# Designing a nanobody against the toxin RelE1

The target is RelE1, a toxin from Brevundimonas; the sequence used here may represent just one domain.

Target sequence: MNYRVRLLPPARSDLIRVSNFLAEVSPGAALRAADVLDKALRTLAMFPERAPKNRIGGRDMIVRFGQAGYVIRYRVVGADVIVTRIFHTLEDRSA

Starting nanobody: DVQLQASGGGSVQAGGSLRLSCVASQNIFRTSSSGWYRQVPGSQRERVALIGNFITMYAGSVEGRFTISRDNAKNSIYLQMNNLKPEDSAVYYCRAEAKRDYWGQGTQVTVSS

The predicted pose of the binder on its target:
Amino acid sequence: MNYRVRLLPPARSDLIRVSNFLAEVSPGAALRAADVLDKALRTLAMFPERAPKNRIGGRDMIVRFGQAGYVIRYRVVGADVIVTRIFHTLEDRSA
Amino acid sequence: DVQLQASGGGSVQAGGSLRLSCVASQNIFRTSSSGWYRQVPGSQRERVALIGNFITMYAGSVEGRFTISRDNAKNSIYLQMNNLKPEDSAVYYCRAEAKRDYWGQGTQVTVSS
């Protein structure tokens, strides 16, 4: 154990949104995508500084899934990894 | 070596409930993506429920009827199955995916109409 990963309310809502969207169009893929996302979030507890810094003072972790994927946006504060947003790669991220 | 023991299966009438348990010989569920799968003879094994550290998700066919849970103090995951239907009849397997895949031996669920 190294860091505590915390999802802020917007990120928690994002996670539900991206998971539900895929479940509506491809239920089988939704379970695989949920697994991939959960593993990515667990990776942040171990190695939060591997992902490149973004232009707004945080970091963006790219999670590949099929031809697209997800972006986990977060900041490292002390021993905490604060997940602020989760996007599908084709969403407007307003960086 | 980690061993998973699945139990709690049995025969029940449609509309009934069963609770499956999966006990690990070591603390594996805290650091793994875990879940339940089921298989009818002659078919591929299908994922029924997933429980990770951040996400819990179900196959559409069981959404609202099945609930997965984890008790790390007991090295266990559970599947509460309510409002069972004959099409839920299968061998149910627990799985923990860590550095390696670990599978339980399976427990039979039979739902009669």

The site is mostly helical. It combines hydrophobic target residues (Leu15, Leu31, Ala34, Leu37, Leu41 and, on a strand, Val5) with acidic Asp35 and Asp38 and basic Lys39 and Arg42. Numbering runs sequentially along each chain rather than following an antibody scheme.

All structures and binding effects described here are computed predictions, not experimental observations. Each design makes one swap in the parent, the best nanobody so far, and is compared with it.

## Ile55Phe

Swapping Ile55 in the binder's CDR2 for phenylalanine puts the design far behind in the prediction. Isoleucine rests against target Leu15, Ala34, Leu37 and Asp38, and its backbone hydrogen-bonds to Asp38. With phenylalanine, the nanobody cannot be placed reliably, perhaps because the rigid ring is too large for this mostly aliphatic patch.

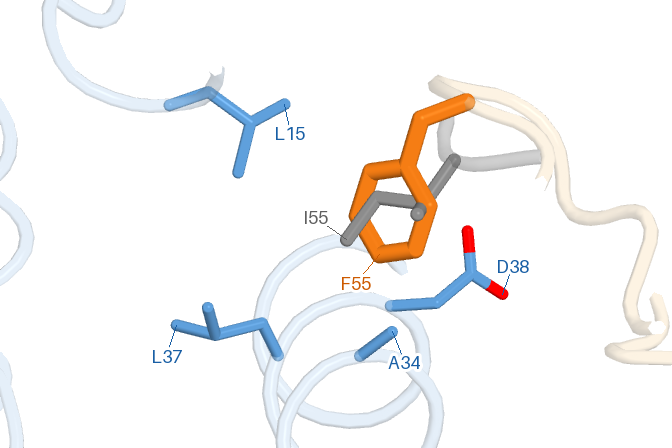
Ile55Phe beside target Leu15, Ala34, Leu37 and Asp38, with the old side chain gray, the new one orange and target residues blue. In every panel, a dashed line is a polar contact in that particular model; a bond that most other predictions lack is treated as absent in the text.

## Ser32Glu

With Ser32Glu in CDR1, the modelled interface deteriorates. Serine only grazes target Arg42. Glutamate could in principle pair with that arginine, but it makes no lasting contact with the target. The contacts leave the decline unexplained.

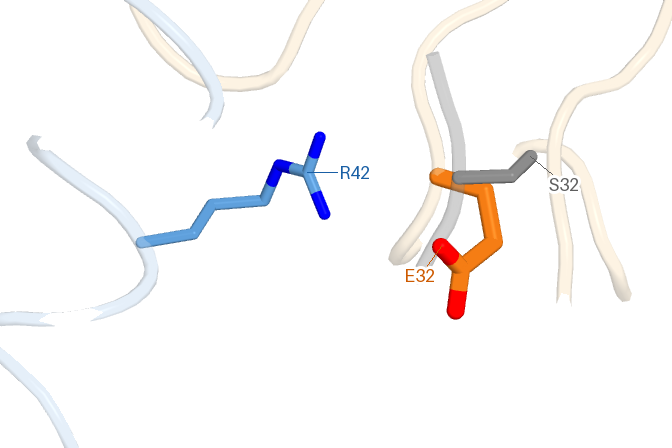
Ser32Glu with target Arg42.

## Met57Glu

Met57Glu, in CDR2, comes out far behind in the prediction. Methionine lies across target Ser19, Ala30, Leu31 and Ala34, whereas the glutamate design has no dependable binding geometry. A carboxylate is probably costly to shield from water on this largely nonpolar surface near target Asp35.

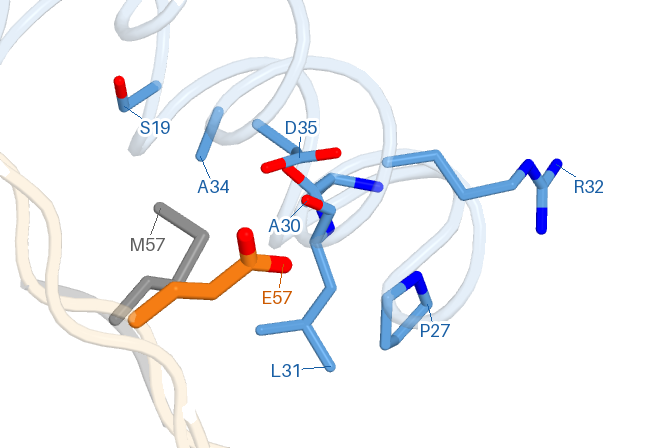
Met57Glu laid onto the parent's pose, with target Ser19, Ala30, Leu31, Ala34 and Asp35.

## Tyr58Asp

The CDR2 swap Tyr58Asp improves the modelled interface and is carried forward. Both side chains merely brush target Leu31, and binder Arg47 loses its hydrogen bond to that residue's backbone. Neither observation accounts for the gain.

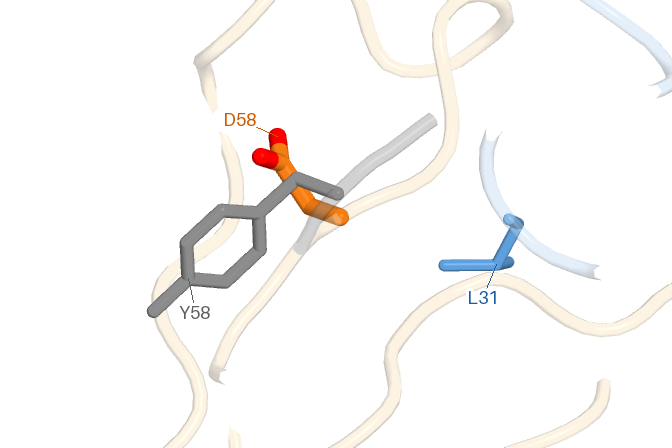
Tyr58Asp with target Leu31.

## Ser33Trp

Ser33Trp, in CDR1, makes the modelled interface deteriorate sharply. The small serine hydrogen-bonds to target Asp35; with tryptophan, no convincing complex emerges. The bulky indole probably finds too little room against the helix.

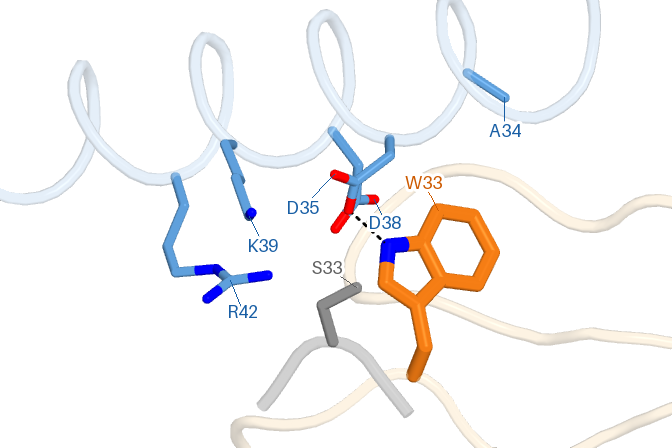
Ser33Trp with target Ala34, Asp35, Asp38, Lys39 and Arg42.

## Phe54Tyr

The design with Phe54Tyr in CDR2 comes out ahead in the prediction and becomes the parent. Either ring sits against target Val5, Leu41 and Arg42, and the backbone hydrogen bond to Asp38 persists, although contact with Leu7 drops away. The hydroxyl may suit the polar edge of this patch, but no new bond explains the gain.

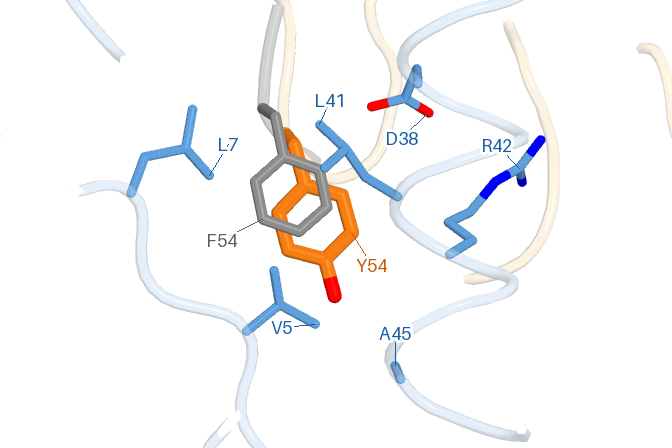
Phe54Tyr with target Val5, Leu7, Asp38, Leu41 and Arg42.

## Ser33Phe

Back in CDR1, Ser33Phe falls far behind in the prediction. The ring presses against target Asp35 and Asp38, replacing serine's hydrogen bond to Asp35. Binder Arg47 loses the salt bridge it makes to Asp35 in the parent, and binder Leu50 shifts from Asp35 to Leu31. A large nonpolar group seems to crowd these carboxylates while offering them no polar partner.

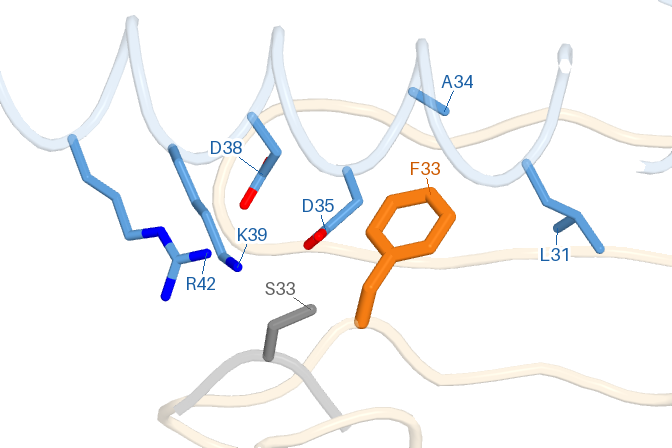
Ser33Phe with target Leu31, Asp35 and Asp38.

## Met57Arg

Met57Arg in CDR2 leaves the modelled interface essentially unchanged, so methionine stays. Arginine keeps the contacts with target Leu31 and Ala34 and touches Ser19 instead of Ala30. Its long aliphatic stem plausibly stands in for methionine, and its positive charge is tolerated where glutamate's negative charge appears not to be.

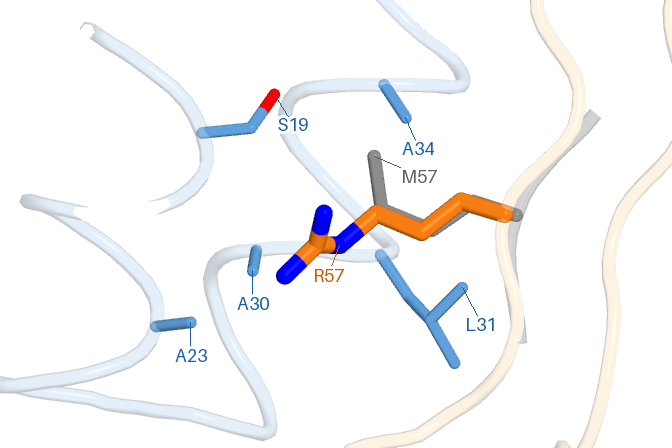
Met57Arg with target Ser19, Ala30, Leu31 and Ala34.

## Tyr54Ile

The modelled interface deteriorates greatly with Tyr54Ile in CDR2. Tyrosine spans target Val5, Leu41 and Arg42, while the isoleucine design has no reliable placement. Since phenylalanine also fits here, the patch seems to call for the reach and flat face of a ring, beyond hydrophobicity alone.

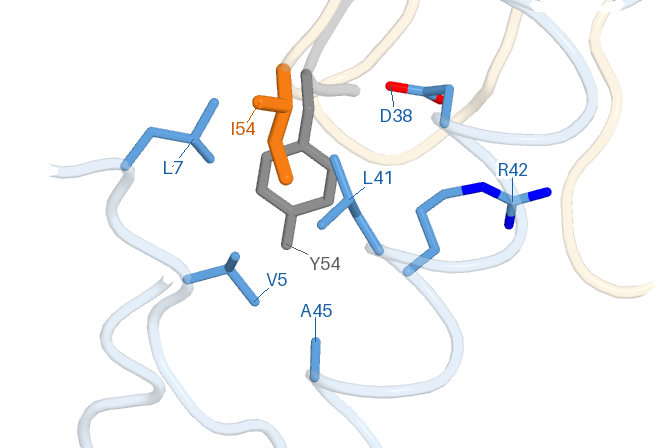
Tyr54Ile with target Val5, Asp38, Leu41 and Arg42.

## Ser33Gly

Ser33Gly in CDR1 draws roughly level in the prediction, and the parent keeps serine. Glycine gives up the hydrogen bond to target Asp35 and only skims Arg42. That bond therefore looks dispensable, which points to bulk as the trouble with tryptophan and phenylalanine.

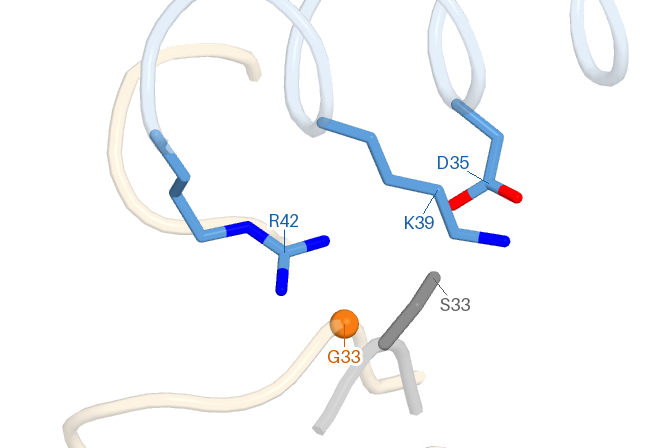
Ser33Gly with target Asp35, Lys39 and Arg42.

## Met57Val

With Met57Val in CDR2, the design comes out behind in the prediction. Valine still meets target Leu31 and Ala34 but no longer reaches Ala30. Arginine loses that contact too without penalty, so valine's branching close to the backbone may be the more important difference.

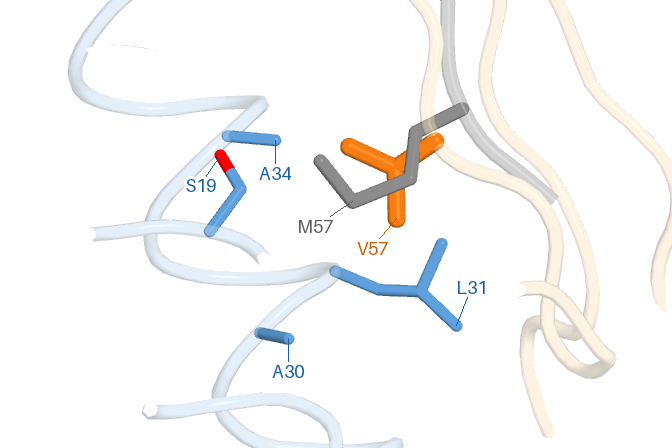
Met57Val with target Ser19, Ala30, Leu31 and Ala34.

## Leu50Glu

Leu50Glu, in CDR2, causes a large deterioration of the modelled interface. Leucine lies against target Asp35, and with glutamate the nanobody's position becomes uncertain. Repulsion between neighbouring carboxylates is a likely cause.

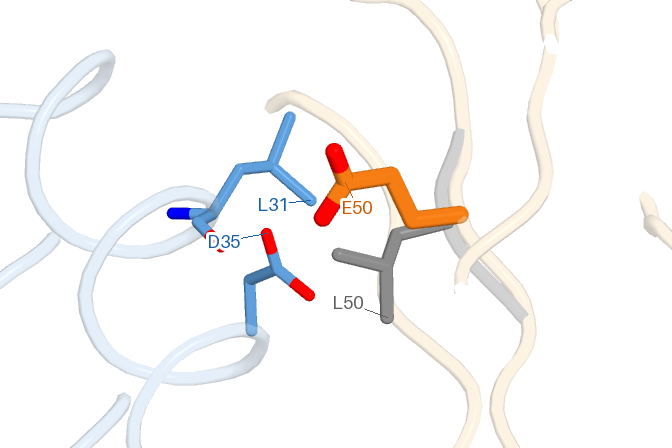
Leu50Glu laid onto the parent's pose, with target Leu31 and Asp35.

## Leu50Tyr

At the same position, Leu50Tyr comes out ahead in the prediction and is kept. Where leucine meets only target Asp35, tyrosine covers Ala34, Asp35 and Asp38 and hydrogen-bonds to Asp35. Binder Ser33 also gains a hydrogen bond to target Arg42, and binder Tyr54 settles against Asp38.

The broader packing and added hydrogen bonds apparently outweigh the loss of binder Arg47's salt bridge to Asp35 and binder Ile55's contact with Ala34.

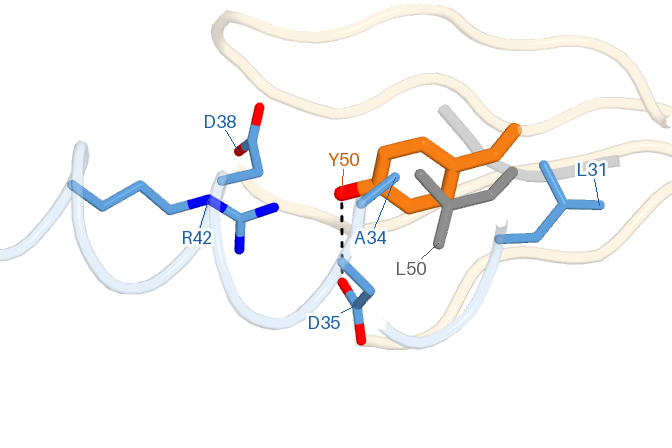
Leu50Tyr with target Ala34, Asp35, Asp38 and Arg42.

## Tyr50Ser

Against this new parent, Tyr50Ser lands far behind in the prediction. Serine scarcely reaches target Leu31, Ala34 and Asp35. Binder Ser33 loses its bond to Arg42, and binder Tyr54 its packing against Asp38. The salt bridge from binder Arg47 to Asp35 returns, but seemingly cannot replace what the ring provides.

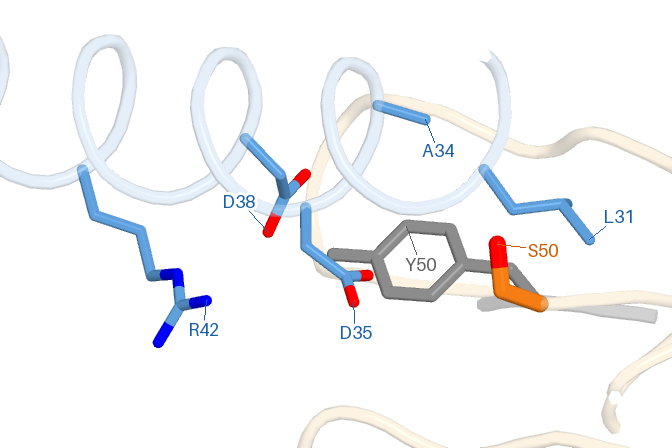
Tyr50Ser with target Leu31, Ala34, Asp35, Asp38 and Arg42.

## Met57Ala

The modelled interface holds about steady with Met57Ala in CDR2, and the swap is not adopted. In this parent, methionine contacts target Ser19, Ala30, Leu31 and Ala34. Alanine only brushes Leu31 and Ala34, while binder Ile55 regains contact with Ala34. Methionine's packing thus appears optional, suggesting that valine suffers from its shape more than its shortness, though its parent differs.

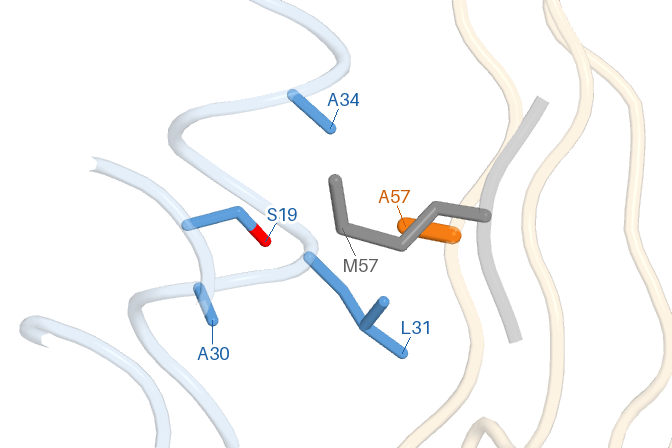
Met57Ala with target Ser19, Ala30, Leu31 and Ala34.

## Tyr54Phe

Tyr54Phe restores the original CDR2 residue and comes out behind in the prediction. Both rings contact target Val5, Asp38, Leu41 and Arg42, with the same backbone hydrogen bond to Asp38. Nearby, binder Tyr50 gains a hydrogen bond to Arg42, and binder Ile55 trades Leu41 for Ala34. These shifts give no clear explanation, but tyrosine is now preferred in two different backgrounds.

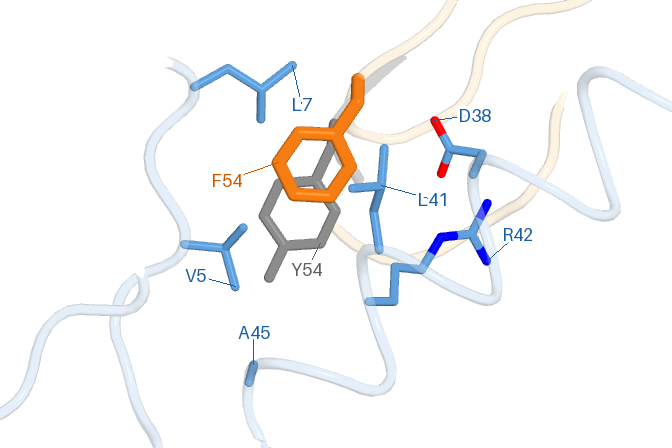
Tyr54Phe with target Val5, Asp38, Leu41 and Arg42.

## Tyr50Asn

With Tyr50Asn in CDR2, the modelled interface deteriorates severely. Asparagine hydrogen-bonds to the backbone of target Leu31 but lacks tyrosine's contacts with Ala34, Asp35 and Asp38. As with serine, binder Arg47 recovers its salt bridge to Asp35 and binder Tyr54 stops packing against Asp38. A hydrogen bond alone seems a poor substitute for covering the helix.

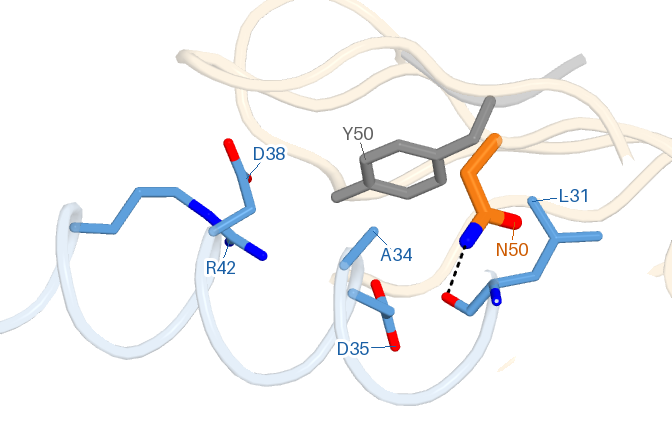
Tyr50Asn with target Leu31, Ala34, Asp35 and Asp38.

## What RelE1 wants from a binder

The best design carries Leu50Tyr, Phe54Tyr and Tyr58Asp, and comes out far ahead of the starting nanobody in the prediction, with a confidently modelled interface.

Final sequence: DVQLQASGGGSVQAGGSLRLSCVASQNIFRTSSSGWYRQVPGSQRERVAYIGNYITMDAGSVEGRFTISRDNAKNSIYLQMNNLKPEDSAVYYCRAEAKRDYWGQGTQVTVSS

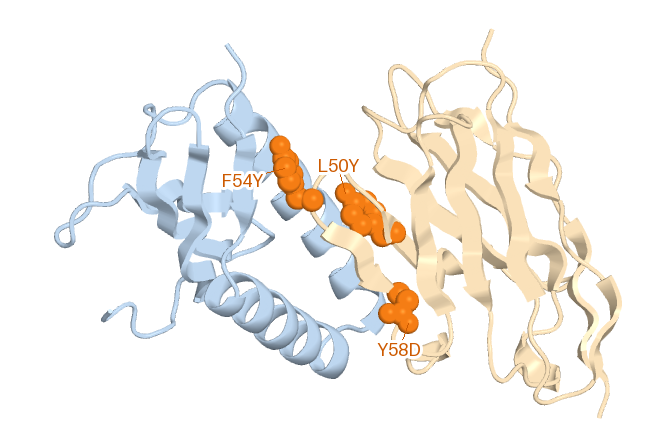
The final complex, with the target pale blue, the binder pale orange and the side chains changed by Leu50Tyr, Phe54Tyr and Tyr58Asp as orange spheres.

The predictions favor an interface carried by CDR2. At binder position 50 they prefer tyrosine, which covers target Ala34, Asp35 and Asp38 and offers Asp35 a hydrogen bond. At 54 they prefer an aromatic ring, tyrosine over phenylalanine, against target Val5, Leu41 and Arg42. At 55, isoleucine suits target Leu15, Leu37 and Leu41, while the backbone of binder residues 53 to 55 hydrogen-bonds to target Asp38.

Around this core, the predictions favor a small residue at binder position 33 and, for unclear reasons, aspartate over tyrosine at 58. Position 57 accepts methionine, arginine or alanine. They disfavor large rings at 33, phenylalanine at 55, isoleucine at 54, valine at 57, small polar residues at 50, and glutamate at 32, 50 or 57.